The target is the putative bifunctional riboflavin kinase/FMN adenylyltransferase (ribF) of Geobacillus thermodenitrificans.

Target sequence: MKVHEANQGLTLPGSVVAIGAFDGVHQGHQAVLRQAVERSRQLGVESVAYTIDPPPRCRFQGSRMLTTLQEKLDRFAVLGLNHAVVAHFDERYAARRVDAFIRELTALNPREVIVGQDFRFGRNREGDVALLRRHFPVRIVQTVCCADGQRISSTRIRELIERGEWEQSTVLLGWPLSS

Starting antibody Fv, numbered sequentially along each chain: VH: QVQLQQWGAGLLKPSETLSLTCAVYGGSISSYYWSWIRQPPGKGLEWIGYIYYSGSTNYNPSLKSRVTISVDTSKNQFSLKLNSVTAADTAVYYCARDWGEYAFDIWGQGSLVTVSS VL: DIQMTQSPTSLSASVGDRVTITCRASQGISSWLAWYQQKPEKAPKSLIYAASSLQSGVPSRFSGSGSGTDFTLTISSLQPEDFATYYCQQYYDYPWTFGQGTRLEIK

Predicted structure:
Amino acid sequence: MKVHEANQGLTLPGSVVAIGAFDGVHQGHQAVLRQAVERSRQLGVESVAYTIDPPPRCRFQGSRMLTTLQEKLDRFAVLGLNHAVVAHFDERYAARRVDAFIRELTALNPREVIVGQDFRFGRNREGDVALLRRHFPVRIVQTVCCADGQRISSTRIRELIERGEWEQSTVLLGWPLSS
Amino acid sequence: QVQLQQWGAGLLKPSETLSLTCAVYGGSISSYYWSWIRQPPGKGLEWIGYIYYSGSTNYNPSLKSRVTISVDTSKNQFSLKLNSVTAADTAVYYCARDWGEYAFDIWGQGSLVTVSS
Amino acid sequence: DIQMTQSPTSLSASVGDRVTITCRASQGISSWLAWYQQKPEKAPKSLIYAASSLQSGVPSRFSGSGSGTDFTLTISSLQPEDFATYYCQQYYDYPWTFGQGTRLEIK
Repeated sequence: MKVHEANQGLTLPGSVVAIGAFDGVHQGHQAVLRQAVERSRQLGVESVAYTIDPPPRCRFQGSRMLTTLQEKLDRFAVLGLNHAVVAHFDERYAARRVDAFIRELTALNPREVIVGQDFRFGRNREGDVALLRRHFPVRIVQTVCCADGQRISSTRIRELIERGEWEQSTVLLGWPLSS
Repeated sequence: QVQLQQWGAGLLKPSETLSLTCAVYGGSISSYYWSWIRQPPGKGLEWIGYIYYSGSTNYNPSLKSRVTISVDTSKNQFSLKLNSVTAADTAVYYCARDWGEYAFDIWGQGSLVTVSS
Repeated sequence: DIQMTQSPTSLSASVGDRVTITCRASQGISSWLAWYQQKPEKAPKSLIYAASSLQSGVPSRFSGSGSGTDFTLTISSLQPEDFATYYCQQYYDYPWTFGQGTRLEIK
């Protein structure tokens, strides 16, 4: 897997791009990322994980990161991604217009863009899936639930870790806990 | 082809409010940024600010206290108001489409605004 | 604010000449620079975006180059219709700013 910074101007002849913070690369994230790998093989193009570091919640809300950047990237590699594009999240990145993000994606020549149900981007979260669909084919991956019917999320995993519920947090995460 | 047509304010007195409207023809105002730029007679260009079609704005700090940019998506139009004008606000005012790496790719015809003494 | 300085302020040249206009930013702007042509009593016309990319419908005799702080607009063989004022503009950081312009006169 090759790793790039978002500002390096990576250009591809075609791709399938999965976008997200992917903090922890939990089983819900793995569903998105595996679909990107599968779709890229079906279409004969390369798979890309476009990820944000640190996650916006960690930057603005002080939430604990589930993984280091390197641990997240290692997990992407295990899942079989061809590329990771890392966007450094800070106040300047959060204030970027929606067209800056569209331009970065356009350079990757996406045959499909894969996002979660509530995906937003750009200044004041003004970018949405409808805007993305004006520029790219977009696939929405539905929320993944565990056996008890509850949503798998980084927030829930962080809460379990804070309560010391290590076994349950590992089940939802699908990886060993990092520290 | 997308075209911009602008109209409004011509001759103003000091302290009045400048008001200009820009209409988008041959395309949609949706999913684009829209800017106002001005040019005093015989001088260079100054960016005033933009609006995103959703209503979000960003203004040049030199004008921020006096400027309001608005959008009406149902009319496919956006507008500029500049309060408390002085002779220094005499300029040709342009509207422009503003998108990504293309900068200002489409401009209106310009509107001369003169502020009398 | 990022200051944009153009040189020369004015220029006279003959049809067929190669003309070069420069633009310097007070800090690095990567490649986020545009060039505009403005004829008397007309709105500016976009020529170059992203430092070196031609806008749709612009003749191939126009070219742009540079990155960082130093940028160049070149007209490879000057035509009579190229009489105009040329402006550079950065769109790297707010407020977006323009150069003071270069007036090109045909001899």

Every structure here, and every effect on binding, comes from computation rather than experiment.

Is VL A34T with VL S53Y an upgrade over the starting design?

Prediction: No, probably a downgrade. The substitutions sit in CDR-L1 and CDR-L2. Neither antibody can be placed reliably on the target, so there are no contacts to compare, and the start remains the working design.

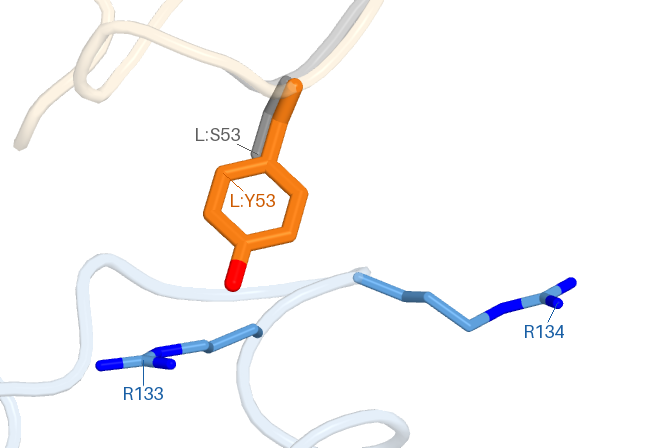
VL S53Y near target R133 and R134, with the old binder overlaid on the new pose, the old side chain gray, the new one orange and target residues blue. Dashes in these pictures mark polar contacts in a single prediction; the text counts only contacts that most of the models share.

What does pairing VL A34T with VL D93S do to affinity?

Prediction: It probably lowers it. CDR-L3 gives up a negative charge, but the binding mode is still uncertain, so no particular contact can be blamed.

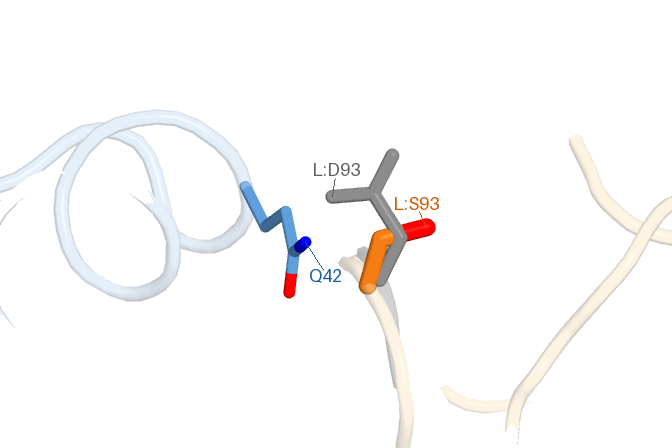
VL D93S near target Q42, with the old binder overlaid.

Does binding get worse or better with VL G28D and VL A34T?

Prediction: Worse, most likely. CDR-L1 gains an acid in place of a flexible glycine, plus a little bulk at position 34, and the antibody still finds no clear position.

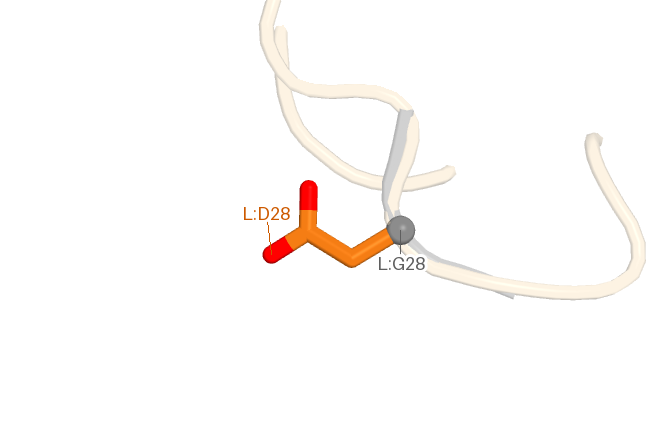
VL G28D in overlay, with no target residue close enough to draw.

Is VH S31F with VL A34T an upgrade?

Prediction: No, it is probably a downgrade. An aromatic ring in CDR-H1 offers more hydrophobic surface, but no convincing complex emerges to use it.

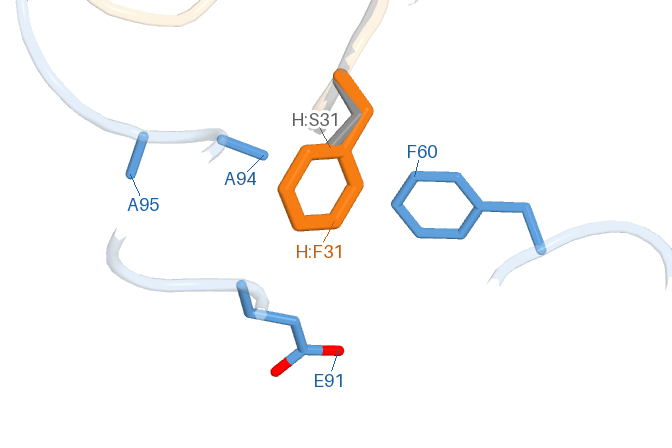
VH S31F in overlay, near target F60, E91, A94 and A95.

What do VH N58D and VL A34T do to affinity?

Prediction: They raise it greatly, and this becomes the working design. The antibody now has a well-defined pose, in which VH D58 in CDR-H2 grazes target R123 and VL T34 makes no lasting contact. The earlier variants also carried VL A34T, which points toward the new acid, perhaps through attraction to the arginine. Still, it is not tested alone, and so light a contact hardly explains so large a gain.

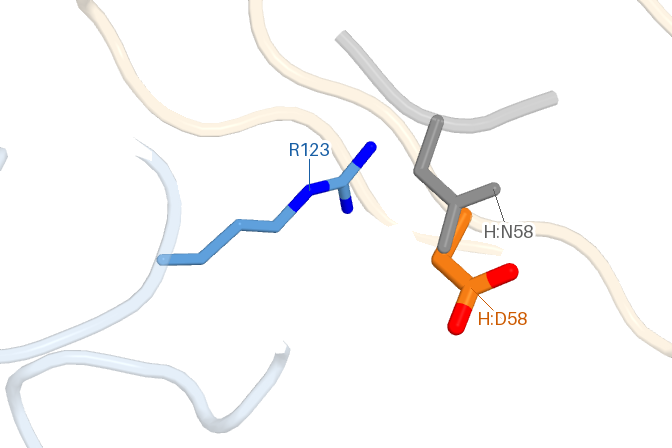
VH N58D beside target R123.

Is binding worse or better with VH S31Y, VH Y53H and VL Y92D?

Prediction: Far worse. In the working design, VH S31 hydrogen bonds to target R134, VL Y92 rests against target N7, and VH Y53 in CDR-H2 has no steady partner. The variant loses its defined pose. Disturbing those two contacts may be the cause, but the effects cannot be separated.

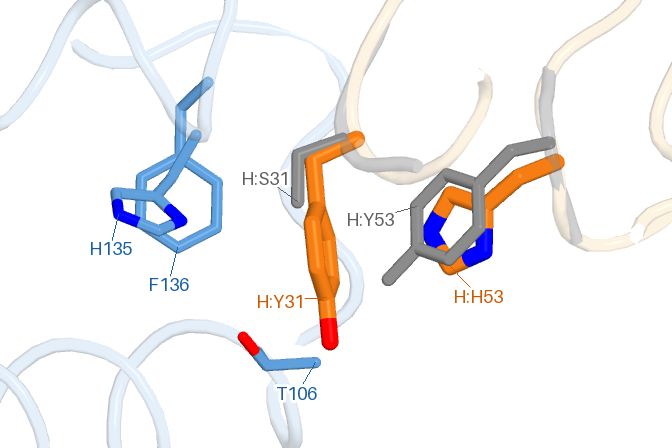
VH S31Y and Y53H in overlay, near target T106, H135 and F136.

Are VH S54R and VH D58N an upgrade over the working design?

Prediction: No, a large downgrade. VH S54 in CDR-H2 had hydrogen bonded to target E126. Arginine might seem a natural partner for that acid, but it is much larger than serine, and the negative charge near target R123 disappears too. No reliable pose remains.

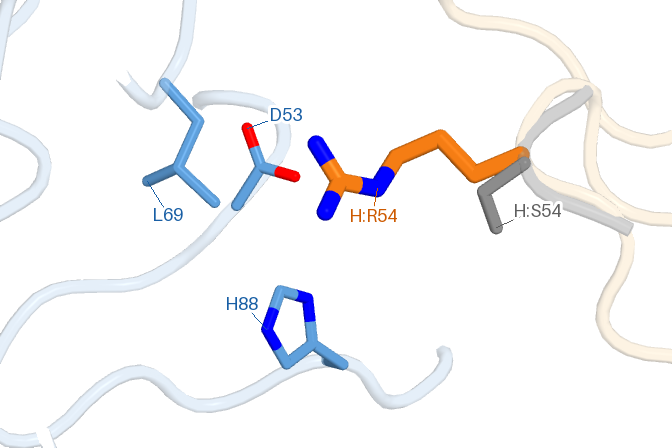
VH S54R in overlay, near target D53, L69 and H88.

What happens to affinity with VH D58N and VL W96Y?

Prediction: It falls sharply. VL W96 in CDR-L3 had only brushed target R97, much as VH D58 brushed target R123. Modest as both contacts look, the binding mode becomes uncertain once these residues change.

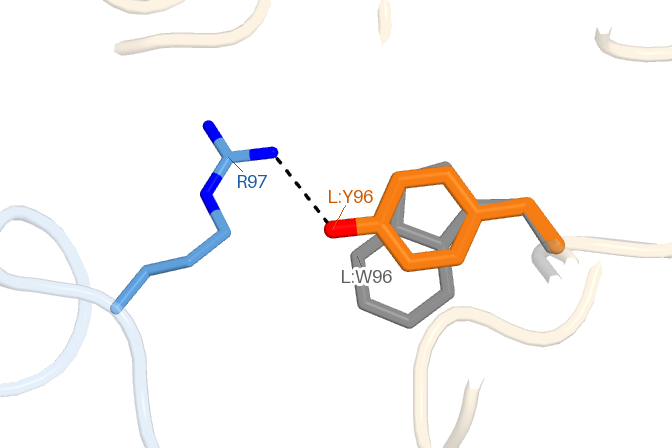
VL W96Y in overlay, near target R97.

Does binding get worse or better with VH D58N and VL W32Y?

Prediction: Far worse. VL W32 in CDR-L1 had laid its broad ring against target R103, and the variant has no dependable pose. All three variants restoring VH N58 fare badly, which suggests that the acid matters, although each carries a second substitution.

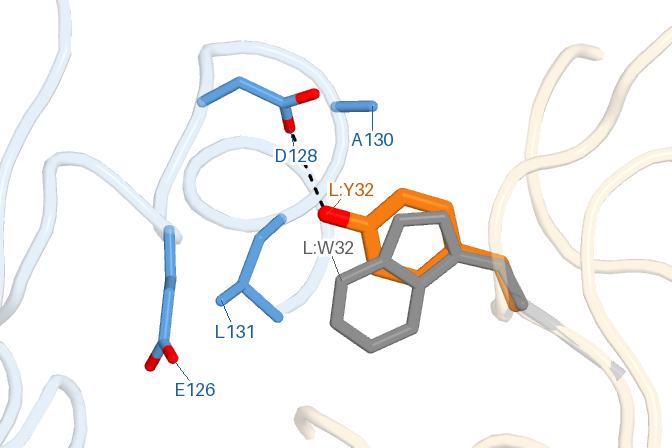
VL W32Y in overlay, near target E126, D128, A130 and L131.

Is the combination of VH S31Y, VH Y53H, VH E101Y and VL Y92D an upgrade?

Prediction: Yes, and all four carry forward. VH Y31 trades serine's hydrogen bond for packing against target L131 and R134. In CDR-H3, VH Y101 lies against target R103 and T106, which the glutamate only skimmed. VH H53 has no steady partner, and VL D92 leaves target N7 to graze R103. The unchanged VH Y52 gains contact with target V98.

The other three substitutions did badly without VH E101Y, so it makes the difference in this setting. This helical patch seems to prefer a packing surface to an acid, despite its arginine.

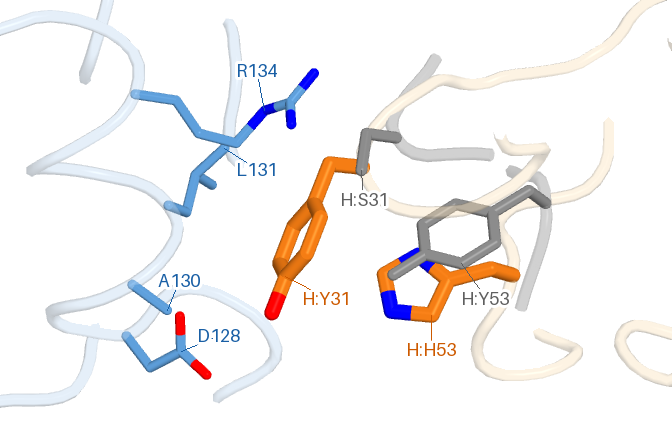
VH S31Y and Y53H with target D128, A130, L131 and R134.

What do VH G27D, VH Y101L and VL Q89L do to affinity?

Prediction: They raise it, and all three join the working design. VH L101 covers target R103 and T106 as tyrosine did, so a ring appears unnecessary there. Nearby, VH W99 adds contact with target V98. Neither VH 27 in CDR-H1 nor VL 89 in CDR-L3 touches the target consistently, before or after, and no single substitution can take the credit.

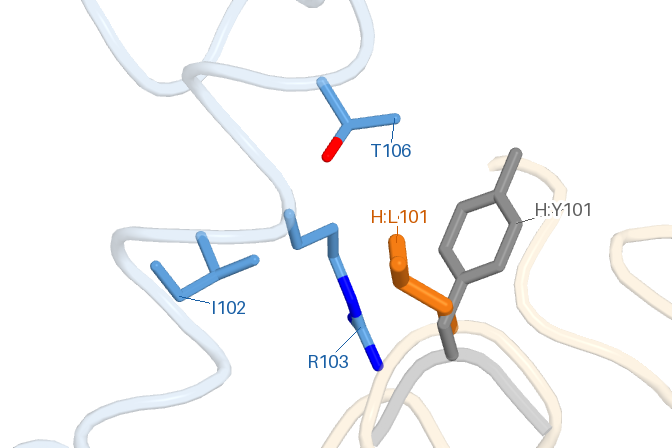
VH Y101L with target I102, R103 and T106.

Is binding worse or better with VH D98E, VH W99E and VL Y91Q?

Prediction: Far worse. VH E98 keeps the salt bridge to target R97 and stays near the like charge of target D99, while VL Q91 keeps a backbone hydrogen bond to target R103. The conspicuous change is at VH 99, where tryptophan had nestled among target V98, D99, I102, L131 and H135. Glutamate offers just a hydrogen bond to H135.

VH Y33 also loses its packing against target D99, and VH G100 its backbone bonds to target D99 and R103. New contacts from VH Y32 to target R134 and VH S56 to target N124 do not compensate. Putting a charge on a largely hydrophobic patch is the likeliest cause.

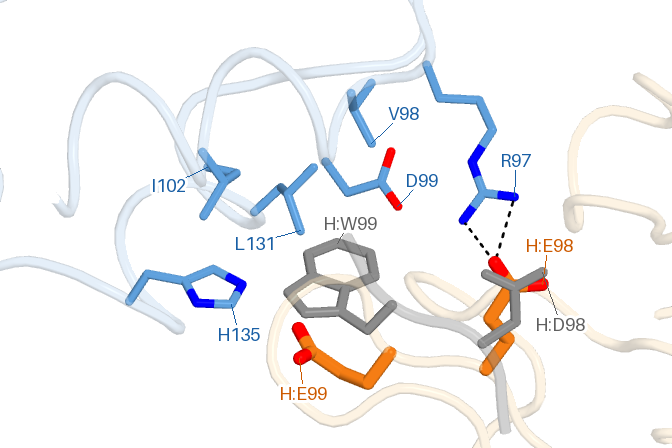
VH W99E and D98E with target R97, V98, D99, I102, L131 and H135.

Are VH D27G, VH D58E, VL S30H and VL A50K an upgrade?

Prediction: Yes, and they make the new working design. VH D58 had no steady contact by this stage, whereas glutamate, one carbon longer, forms a salt bridge with target R123. VH S56 also gains a hydrogen bond to target N124. The other three positions, in CDR-H1, CDR-L1 and CDR-L2, have no lasting contacts either way, so the longer reach is a plausible but unproven explanation.

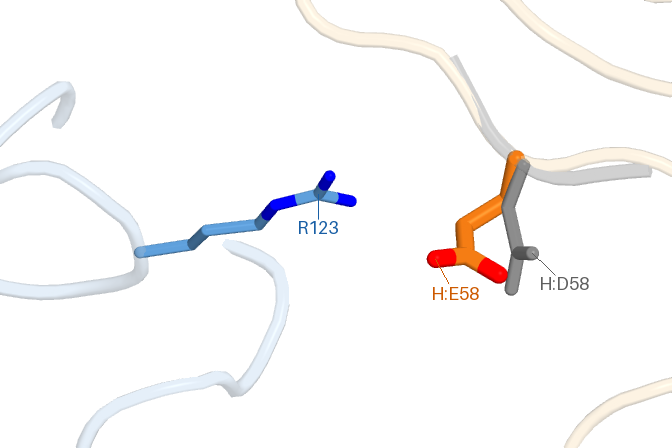
VH D58E beside target R123.

How does affinity respond to VH Y52Q and VH W99S?

Prediction: It drops steeply. VH Y52 had leaned on target V98 and E126, and VH W99 on target V98, D99, L131 and H135. With smaller polar residues in both places, the pose is no longer reliable, which fits the idea that rings around target V98 anchor the antibody.

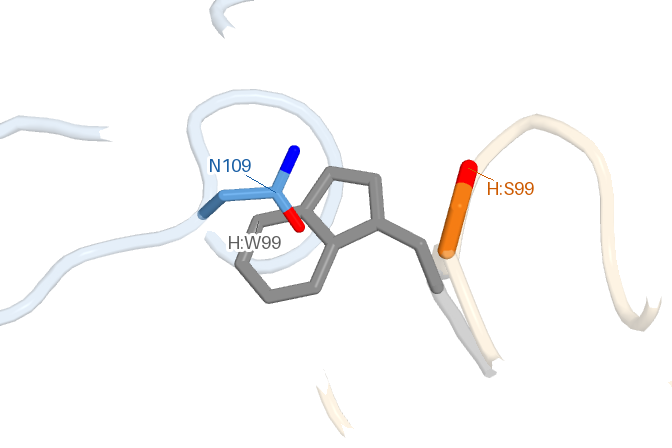
VH W99S in overlay, near target N109.

Does binding get worse or better with VH G27D, VH E58D and VH L101F?

Prediction: Worse. VH D27 forms a salt bridge with target R134, and VH F101 reaches target A107 as well as R103 and T106. VL H30 and K50 pick up target N7 and G9, respectively. However, the shorter VH D58 loses the bridge to target R123, VH S56 loses its bond to target N124, and packing disappears between VH S54 and target E126 and between VH Y31 and target L131. The losses, mostly along CDR-H2, apparently outweigh the gains.

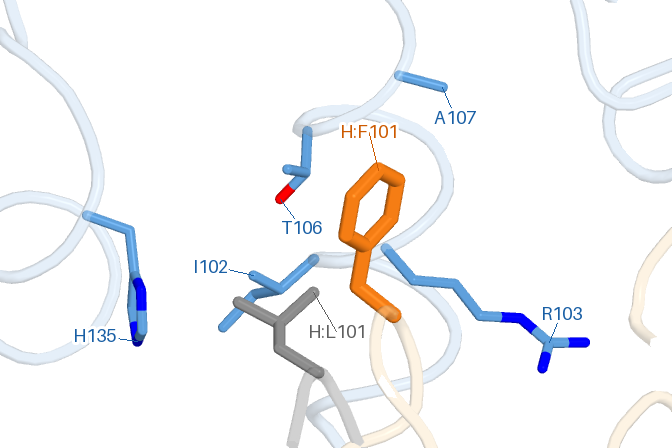
VH L101F with target I102, R103, T106, A107 and H135.

Are VH Y33A, VH Y50D and VH Y52W an upgrade?

Prediction: No, a large downgrade. VH Y33 in CDR-H1 had covered target R97, V98 and D99 and hydrogen bonded to the V98 backbone. In CDR-H2, VH Y50 had rested against target R97, and VH Y52 against target V98 and E126. Replacing all three leaves no clear pose, suggesting that this tyrosine cluster matters without showing which member matters most.

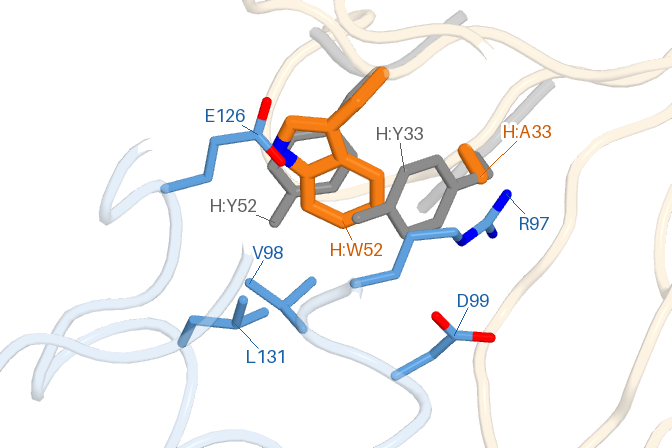
VH Y52W and Y33A with target R97, V98, D99, E126 and L131.

The best design overall carries VH S31Y, Y53H, N58E and E101L, with VL S30H, A34T, A50K, Q89L and Y92D. It is predicted to bind far better than the start, through a confidently modelled interface.

Final sequence: VH: QVQLQQWGAGLLKPSETLSLTCAVYGGSISYYYWSWIRQPPGKGLEWIGYIYHSGSTEYNPSLKSRVTISVDTSKNQFSLKLNSVTAADTAVYYCARDWGLYAFDIWGQGSLVTVSS VL: DIQMTQSPTSLSASVGDRVTITCRASQGIHSWLTWYQQKPEKAPKSLIYKASSLQSGVPSRFSGSGSGTDFTLTISSLQPEDFATYYCLQYDDYPWTFGQGTRLEIK

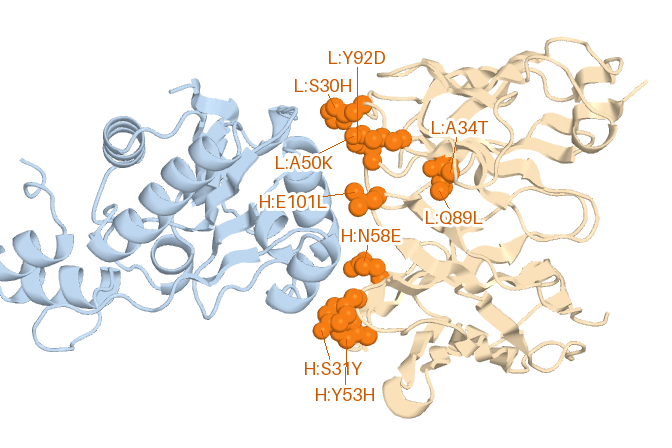
The final complex, with the target pale blue, the binder pale orange and side chains that differ from the start as orange spheres.

The predictions favor an aromatic core against the target's R97 to D99 stretch: tyrosines at VH 33, 50 and 52 and VL 94, and a tryptophan at VH 99 that also reaches target L131 and H135. Beside it, VH Y31 covers target L131 and R134, while VL W32 and an uncharged packing residue at VH 101, such as leucine or tyrosine, meet target R103. The backbones of VH G100 and VL Y91 hydrogen bond to that same arginine.

They also favor acids that reach their partners: VH E58 to target R123, VH D98 to target R97 and VL D93 to target R92. Small serines at VH 54 and 56 supply hydrogen bonds to the target loop holding N124 and E126.

With the caveat that substitutions came in groups, the predictions argue against asparagine at VH 58, glutamate at VH 101, small or charged replacements for VH W99, and breaking up the tyrosine cluster. New contacts at the edge appear to be a poor trade for those along CDR-H2.